User: What surface of the target does this antibody Fv cover?

Reply: The target is an acyl carrier protein from Aliiroseovarius. The Fv covers a patch of short helices and connecting loops, where acidic and small polar side chains lie among hydrophobic ones. Every structure and binding effect discussed here is computed, not measured.

User: These are the starting sequences.

Target: MTSISDQLRQFIAEETGMSDDEFQNDTQLFSEGYIDSFTMTAVVAFIEETYEVDIPQSEITLENFDTIDNMTAFITRAKG

Starting Fv: VH: QVQLQQSGAELMKPGASVKISCKATGYDSDVDESAWVKQRPGHGLEWIGEIDNLFALPNYNEKFKGKATFTADTSSNTAYMQLSSLTSEDSAVYYCARSELDLRGYAYWGQGTTLTVSS VL: DIQMTQTTSSLSASLGDRVTISCRASQDIRRYLNWYQQKPDGTVKLLIYYAKDLQSGVPSRFSGSGSGTDYSLTISNLEQEDIATYFCQQSRRRPRTFGGGTKLEIK

Predicted starting complex, target first:
Amino acid sequence: MTSISDQLRQFIAEETGMSDDEFQNDTQLFSEGYIDSFTMTAVVAFIEETYEVDIPQSEITLENFDTIDNMTAFITRAKG
Amino acid sequence: QVQLQQSGAELMKPGASVKISCKATGYDSDVDESAWVKQRPGHGLEWIGEIDNLFALPNYNEKFKGKATFTADTSSNTAYMQLSSLTSEDSAVYYCARSELDLRGYAYWGQGTTLTVSS
Amino acid sequence: DIQMTQTTSSLSASLGDRVTISCRASQDIRRYLNWYQQKPDGTVKLLIYYAKDLQSGVPSRFSGSGSGTDYSLTISNLEQEDIATYFCQQSRRRPRTFGGGTKLEIK
Repeated sequence: MTSISDQLRQFIAEETGMSDDEFQNDTQLFSEGYIDSFTMTAVVAFIEETYEVDIPQSEITLENFDTIDNMTAFITRAKG
Repeated sequence: QVQLQQSGAELMKPGASVKISCKATGYDSDVDESAWVKQRPGHGLEWIGEIDNLFALPNYNEKFKGKATFTADTSSNTAYMQLSSLTSEDSAVYYCARSELDLRGYAYWGQGTTLTVSS
Repeated sequence: DIQMTQTTSSLSASLGDRVTISCRASQDIRRYLNWYQQKPDGTVKLLIYYAKDLQSGVPSRFSGSGSGTDYSLTISNLEQEDIATYFCQQSRRRPRTFGGGTKLEIK
């Protein structure tokens, strides 16, 4: 089974054209400029669709979304 | 029909600080990104940074960290850029610009604010 | 940072001509390339986004093309109001860098 982290990595790599070795699960993707708000919007939509969660605007924060590790933790909490 | 109106020209001395405003009017129903751009006479355009609509946090070009500070007043739809520790290299025209949601281009531009720094 | 290069800094053409302005990125920008027009009075306007998509209200005589690192703006049937400086900009990554500009004159 592909992990949440692996699915997120695959989506982000496809969306941005980055190779798998350009970033790690703890890379601050938004803060360090690897992705922007347009890419992040696509990531949020991917998460909502793939994991069947609703993400309220108040939860779209750097604490929850700046790294793949942050996103994984958020998804795990949101799924219960 | 978003329109961006910037504050007027500024004449400043070295070492001072200045705050340039950018007021948005018109239909502003969607979240968008606000950006600031520098143009020195006879030079190209230089991206200073932006504040995005997802996290409402500034992202500065490394070249302008410590020089520029972005703030906003949502009640008046006004964005601000403060430039500190002014030098003659800060003499330029400064533009504010805004994107629309899901468009990676600046669809709206202010008229420019001329800053002159001289001793 | 992604460097954007417009090797032609100025260009002179006649009314009715077709002109092409080139822009090169230092790395693949995946068509996240915008074109702006700056009139002599300083007014700046978005012409093209995503390499080829025409912004609302922009005449169809403006078109964009390219992929990867090489992009161009074409202006067909040149008109007097097209006197301006044209800047490319990449929007793939921050900082969202601009090219040095190409000044277009009619003569």

How do they meet?

Reply: I number each chain sequentially and mark binder residues VH or VL; unmarked residues are the target's. CDR-H2 lies against Phe30, Met40, Ile60, Thr61 and Leu62. Arginines from CDR-H3 and CDR-L3 flank Asp36, and other VL arginines reach Thr16, Gly17 and Glu22. Each step is compared with the current lead, initially this Fv.

User: The first swap is VH L101E, at a CDR-H3 leucine with no steady target contact. What happens?

Reply: It is predicted to be deleterious. The variant has no reliable pose, so contacts cannot explain why, though extra negative charge may sit poorly near an acidic target.

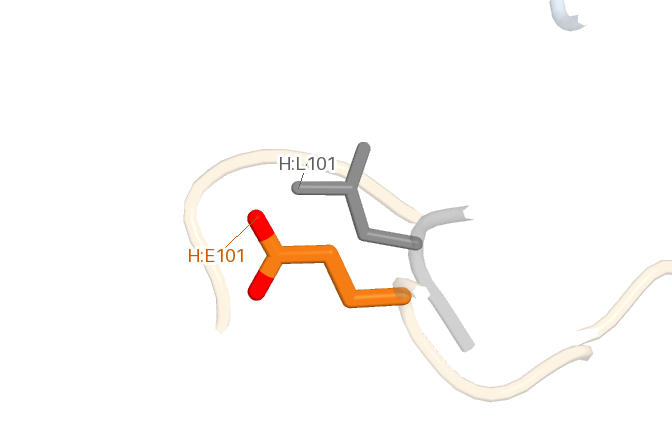
VH L101E overlaid on the earlier pose, with no target residue near enough to draw; close-ups show old side chains in gray, new ones in orange and target residues in blue. Throughout, dashed lines are the polar contacts of just the one model drawn; a bond that most other predictions lack is treated as absent in the text.

User: Next is VH L54Q with VL R93Y/R96P. VH Leu54 rests against Ser37, Met40 and Ile60, while VL Arg93 and VL Arg96 form salt bridges with Glu22 and Asp36, respectively.

Reply: Together they are predicted to diminish binding, and the placement is uncertain. The step removes two charge pairs and makes a hydrophobic contact polar, so no one swap can be blamed.

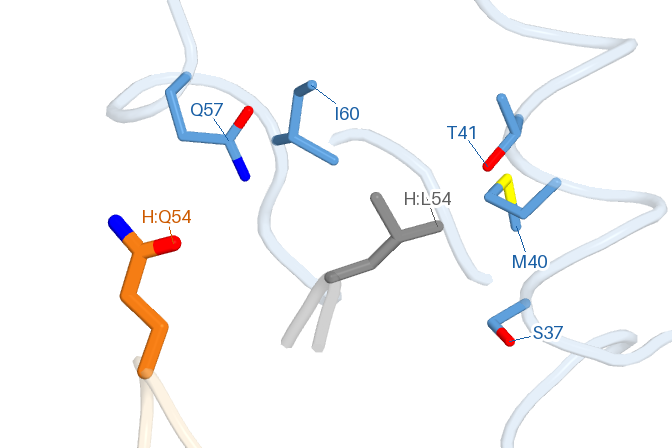
VH L54Q overlaid on the earlier pose, beside Ser37, Met40 and Ile60.

User: What about VH E33D/F55Y/L103Y? VH Glu33 in CDR-H1 hydrogen-bonds to Ser37, and VH Phe55 touches Phe30, Met40, Ile60, Thr61 and Leu62. VH Leu103 only grazes Phe38.

Reply: The combination is predicted to be deleterious. With three changes and no dependable pose, the cause stays unresolved.

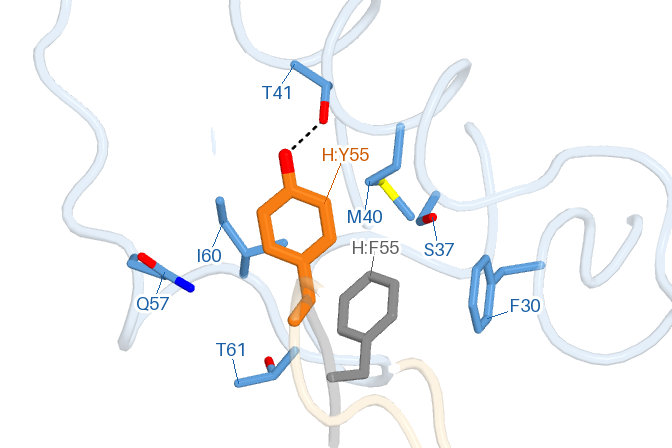
VH F55Y with surrounding target residues, including Phe30, Met40, Ile60 and Thr61.

User: And VH F55G/N59R/R104Y? Besides that phenylalanine, it replaces VH Asn59, which brushes Phe30, and VH Arg104 in CDR-H3, which pairs with Asp36, leans on Phe38 and hydrogen-bonds to Thr39.

Reply: This set is predicted to diminish binding and yields no trustworthy pose. Losing an aromatic ring or a salt bridge could each be costly, but the effects are inseparable here.

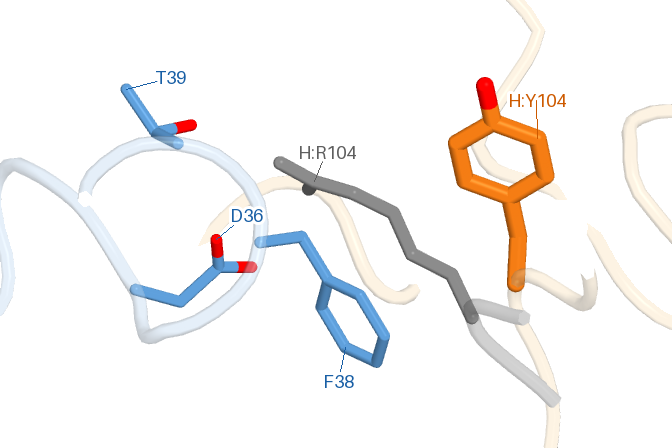
VH R104Y overlaid on the earlier pose, near Asp36, Phe38 and Thr39.

User: VH G105A adds a methyl group to a CDR-H3 glycine that makes no lasting target contact. Does it matter?

Reply: The swap is predicted to be neutral. The alanine also stays off the target, and although VH Leu101 now meets Phe38, that brings no clear gain. The lead stands.

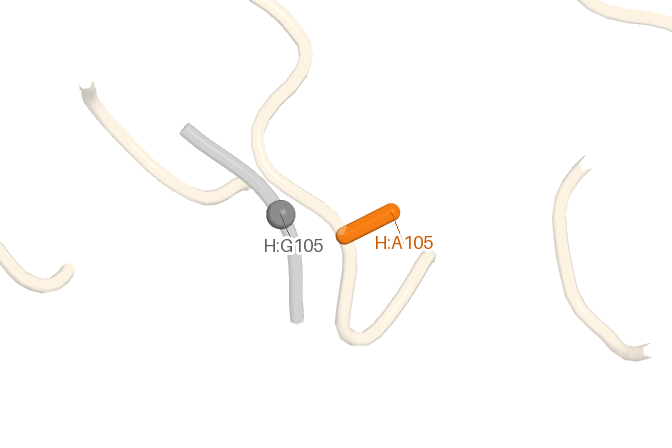
VH G105A, with no target residue near enough to draw.

User: VH L57V shortens a CDR-H2 leucine that sits against Leu62.

Reply: Predicted binding is about unchanged. The valine touches Phe30 instead, and VH Glu33 adds packing and a hydrogen bond to the backbone of Ser37. One hydrophobic contact seems to stand in for another, and the leucine stays.

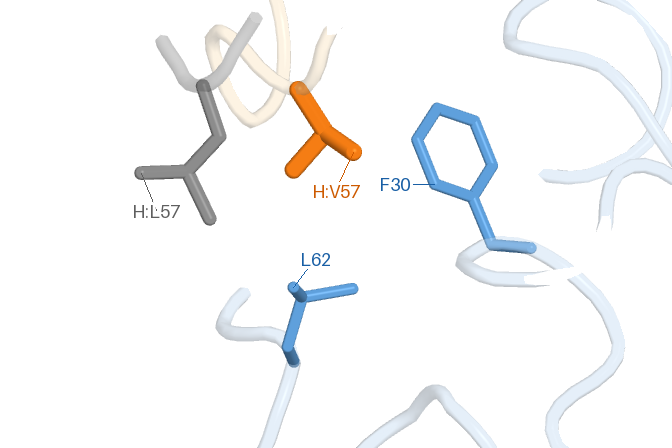
VH L57V beside Phe30 and Leu62.

User: VL R93K puts lysine in place of the CDR-L3 arginine paired with Glu22.

Reply: It is predicted to be neutral, with some doubt because the pose is unreliable. Lysine keeps the charge, but I cannot say whether the salt bridge survives. The starting Fv remains the current lead.

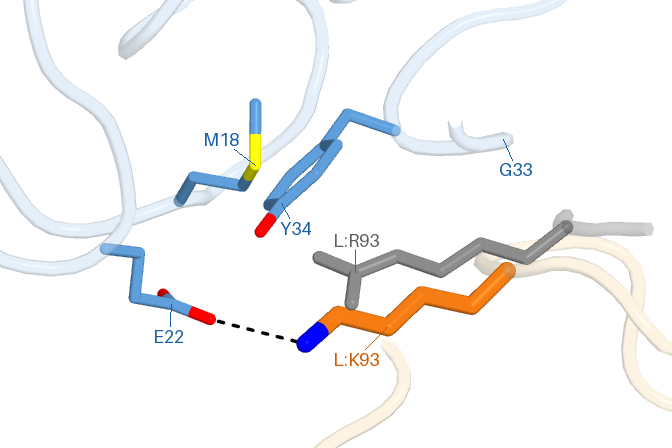
VL R93K near Met18, Glu22, Gly33 and Tyr34.

User: Then comes VH L54I with VL S91V/R94Y. VH Leu54 touches Ser37, Met40 and Ile60, and VL Ser91 skims Asp36. VL Arg94 lies against Phe30 and hydrogen-bonds to the backbones of Phe30 and Ile35.

Reply: These swaps are predicted to boost binding greatly, and all three enter the current lead. VH Ile54 keeps Ser37 and Met40, VL Val91 still only skims Asp36, and VL Tyr94 settles against Gly33 and Asp36. A flat ring may suit the backbone that glycine leaves exposed, but this step cannot apportion the credit.

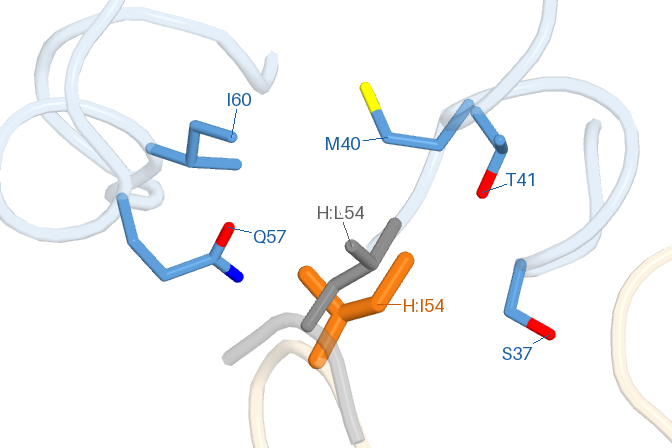
VH L54I among Ser37, Met40, Thr41, Gln57 and Ile60.

User: On that lead, what does VL R93S do? The arginine still pairs with Glu22.

Reply: The predicted effect is neutral. Serine makes no steady target contact, so the salt bridge appears dispensable, perhaps because water competes well for those charges. With nothing gained, the arginine stays.

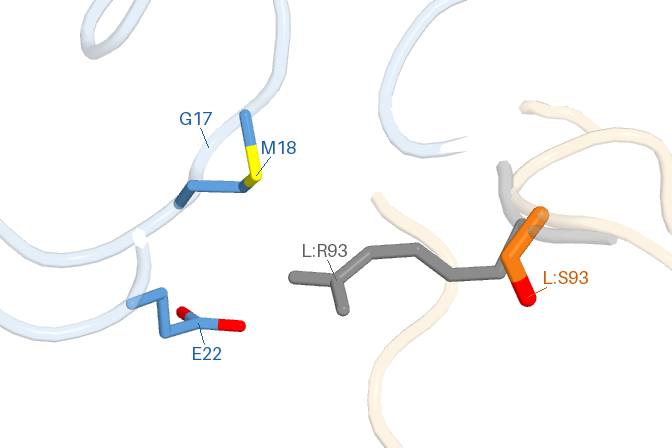
VL R93S near Gly17, Met18 and Glu22.

User: VH D52E lengthens a CDR-H2 aspartate that rests against Phe30.

Reply: That is predicted to be deleterious. Glutamate still touches Phe30, while VH Glu33 loses the contact it makes with Phe38 in the current lead. The longer acid may disturb its neighbors, though the contacts do not settle it.

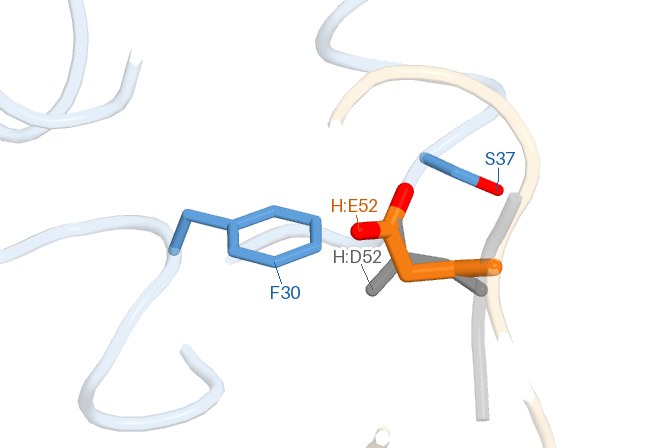
VH D52E beside Phe30 and Ser37.

User: What about VL R30F in CDR-L1? In the current lead, this arginine hydrogen-bonds to the Glu14 backbone and touches Gly17.

Reply: Binding is predicted to diminish. Phenylalanine keeps the Gly17 contact but cannot donate that hydrogen bond. A positive, polar side chain probably suits this acidic edge better than a hydrophobic ring.

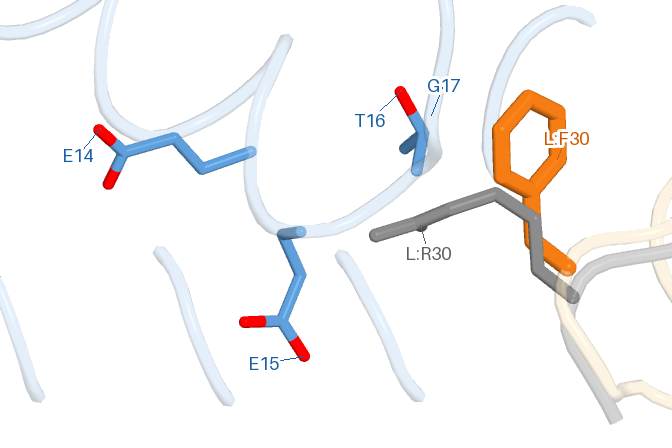
VL R30F beside Glu14, Glu15, Thr16 and Gly17.

User: VH R104L changes only the arginine that engages Asp36, Phe38 and Thr39.

Reply: The swap is predicted to be strongly deleterious, and no reliable pose emerges. Leucine can supply neither the salt bridge nor the hydrogen bond, which suggests that this arginine anchors the interface. That also fits the setback when tyrosine replaced it.

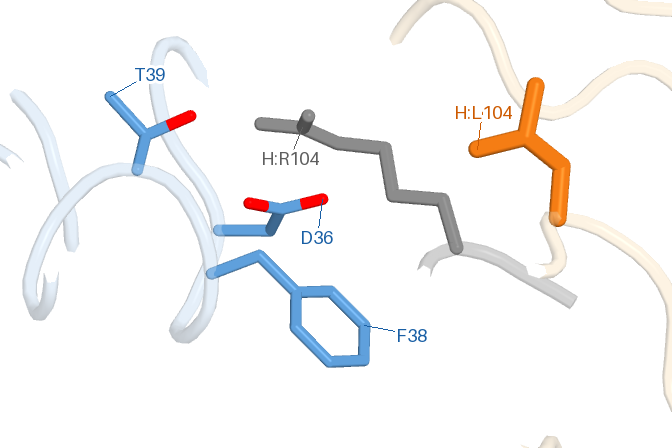
VH R104L near Asp36, Phe38 and Thr39.

User: Suppose it comes within VH E33I/S99W/R104L. VH Glu33 hydrogen-bonds to Ser37, touches Phe38 and sits near the like charge of Asp36. VH Ser99 has only a glancing contact with Phe38.

Reply: The trio is predicted to diminish binding sharply, again without a dependable pose. Losing the arginine could account for that alone, so we learn only that the two added hydrophobic residues do not rescue it.

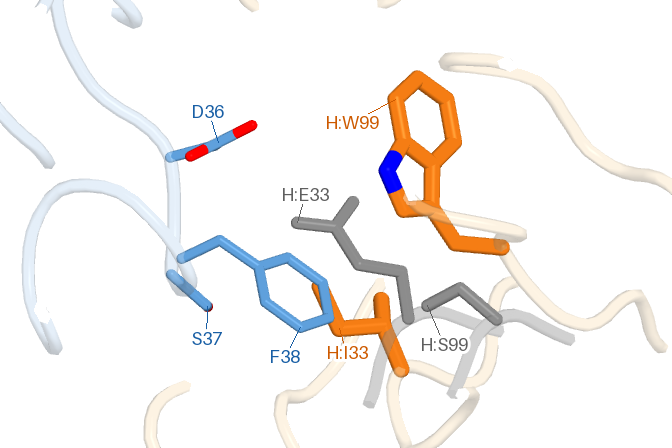
VH E33I/S99W near Asp36, Ser37 and Phe38.

User: VL Y94L replaces the tyrosine lying against Gly33 and Asp36.

Reply: This is predicted to be highly deleterious. Leucine keeps Gly33 but loses Asp36. Hydrophobicity alone seems insufficient, and tyrosine's broad ring probably fits this loop better. That supports a role for it in the earlier gain, without isolating it against the original arginine.

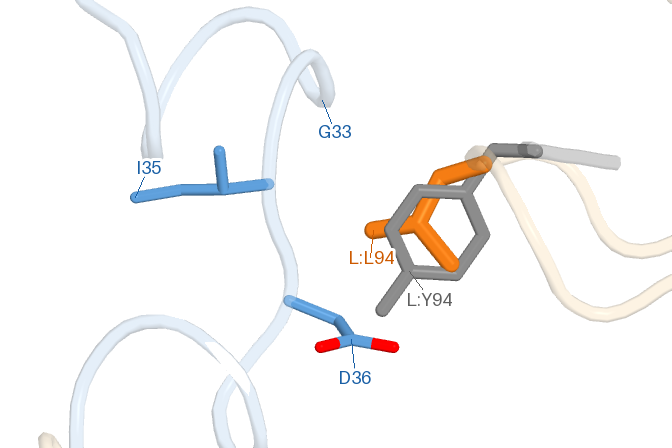
VL Y94L beside Gly33, Ile35 and Asp36.

User: Now VH F55Y appears by itself. The phenylalanine touches Phe30, Met40, Ile60, Thr61 and Leu62.

Reply: It is predicted to be beneficial and joins the current lead. Tyrosine retains just the Ile60 contact, and the interface rearranges. VH Asn59 gains a hydrogen bond to the Phe30 backbone, VH Asp52 moves from Phe30 to Ser37, and VL Arg93 meets Tyr34. Meanwhile VH Ile54 leaves Ser37, and VL Arg30 loses its Glu14 bond, which is evidently not essential. The hydroxyl may favor a different seating that works better overall.

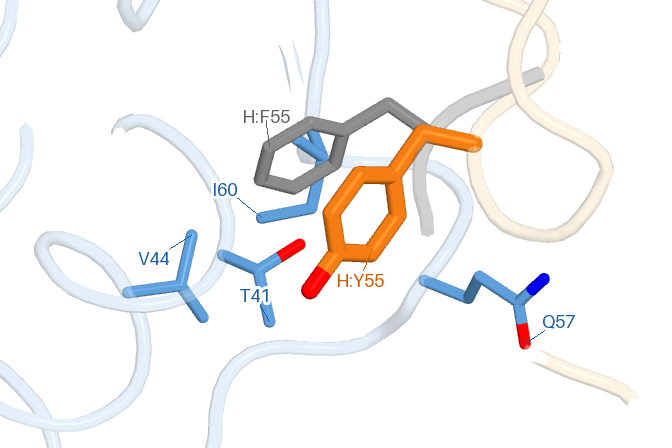
VH F55Y, with the earlier binder overlaid on the new pose, near Thr41, Val44, Gln57 and Ile60.

User: VL R92N alters the CDR-L3 arginine that hydrogen-bonds to the Thr16 backbone.

Reply: The prediction is neutral. Asparagine has no steady contact, but VL Arg30 now rests against Thr16 and may compensate. The lead keeps its arginine.

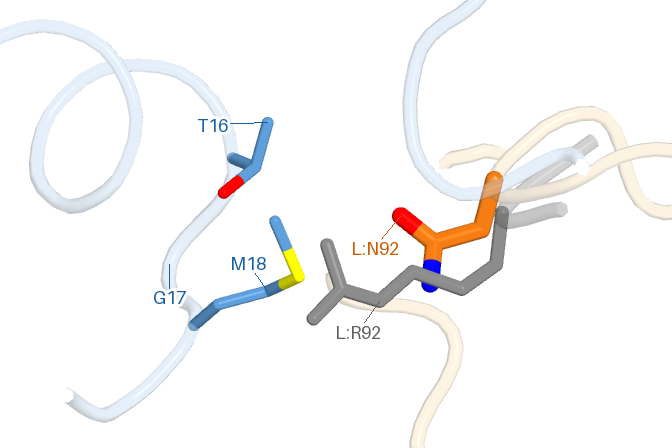
VL R92N near Thr16, Gly17 and Met18.

User: And VH E33D alone? The glutamate hydrogen-bonds to Ser37 and touches Phe38.

Reply: It is predicted to boost binding and is carried forward. Aspartate keeps the Ser37 bond and gives up Phe38. The shorter side chain may hold that bond with less flexibility, though the contacts alone do not explain the gain. Both this swap and VH F55Y belonged to an earlier deleterious set, so VH L103Y or the different background may have been responsible there.

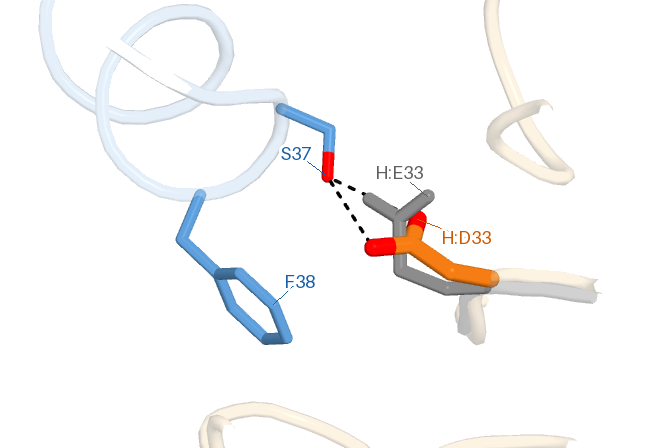
VH E33D beside Ser37 and Phe38.

User: Which design is best overall?

Reply: The one carrying VH E33D/L54I/F55Y and VL S91V/R94Y. It is predicted to bind far better than the start, with a confidently modelled interface.

Final Fv: VH: QVQLQQSGAELMKPGASVKISCKATGYDSDVDDSAWVKQRPGHGLEWIGEIDNIYALPNYNEKFKGKATFTADTSSNTAYMQLSSLTSEDSAVYYCARSELDLRGYAYWGQGTTLTVSS VL: DIQMTQTTSSLSASLGDRVTISCRASQDIRRYLNWYQQKPDGTVKLLIYYAKDLQSGVPSRFSGSGSGTDYSLTISNLEQEDIATYFCQQVRRYPRTFGGGTKLEIK

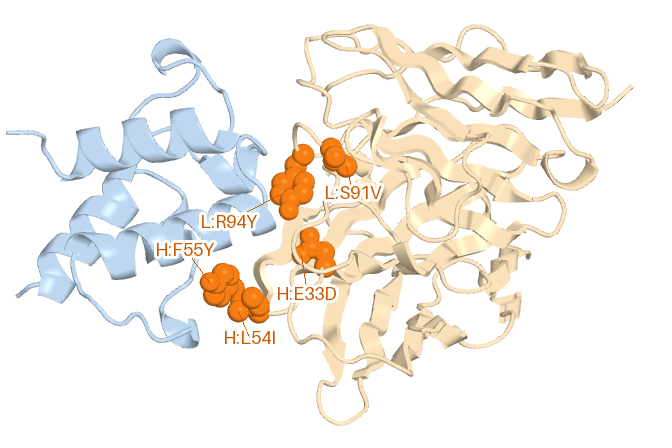
The final complex, with the target pale blue, the binder pale orange and side chains that differ from the start as orange spheres.

User: So what does this target want from a binder?

Reply: The predictions favor a grip centered on Asp36 and its neighbors. VH Arg104 supplies positive charge and hydrogen bonding across Asp36, Phe38 and Thr39. VL Arg96 also pairs with Asp36, though it is never changed alone. Tyrosine is favored at VL position 94, where in the final model it covers Phe30, Gly33 and Asp36 and hydrogen-bonds to the backbones of Gly33 and Ser37. Short acids are preferred at VH positions 33 and 52, beside Ser37.

The hydrophobic patch is covered by VH Tyr55, on Met40 and Ile60, and VH Leu57, on Phe30, Met40, Thr61 and Leu62. Alongside them, VH Ile54 ends up against Gln57, and VH Asn59 bonds to the Phe30 backbone. VL positions 92 and 93 tolerate smaller polar residues.

Above all, the predictions argue against leucine at VH position 104 or VL position 94. They also disfavor glutamate at VH positions 52 and 101, and phenylalanine at VL position 30.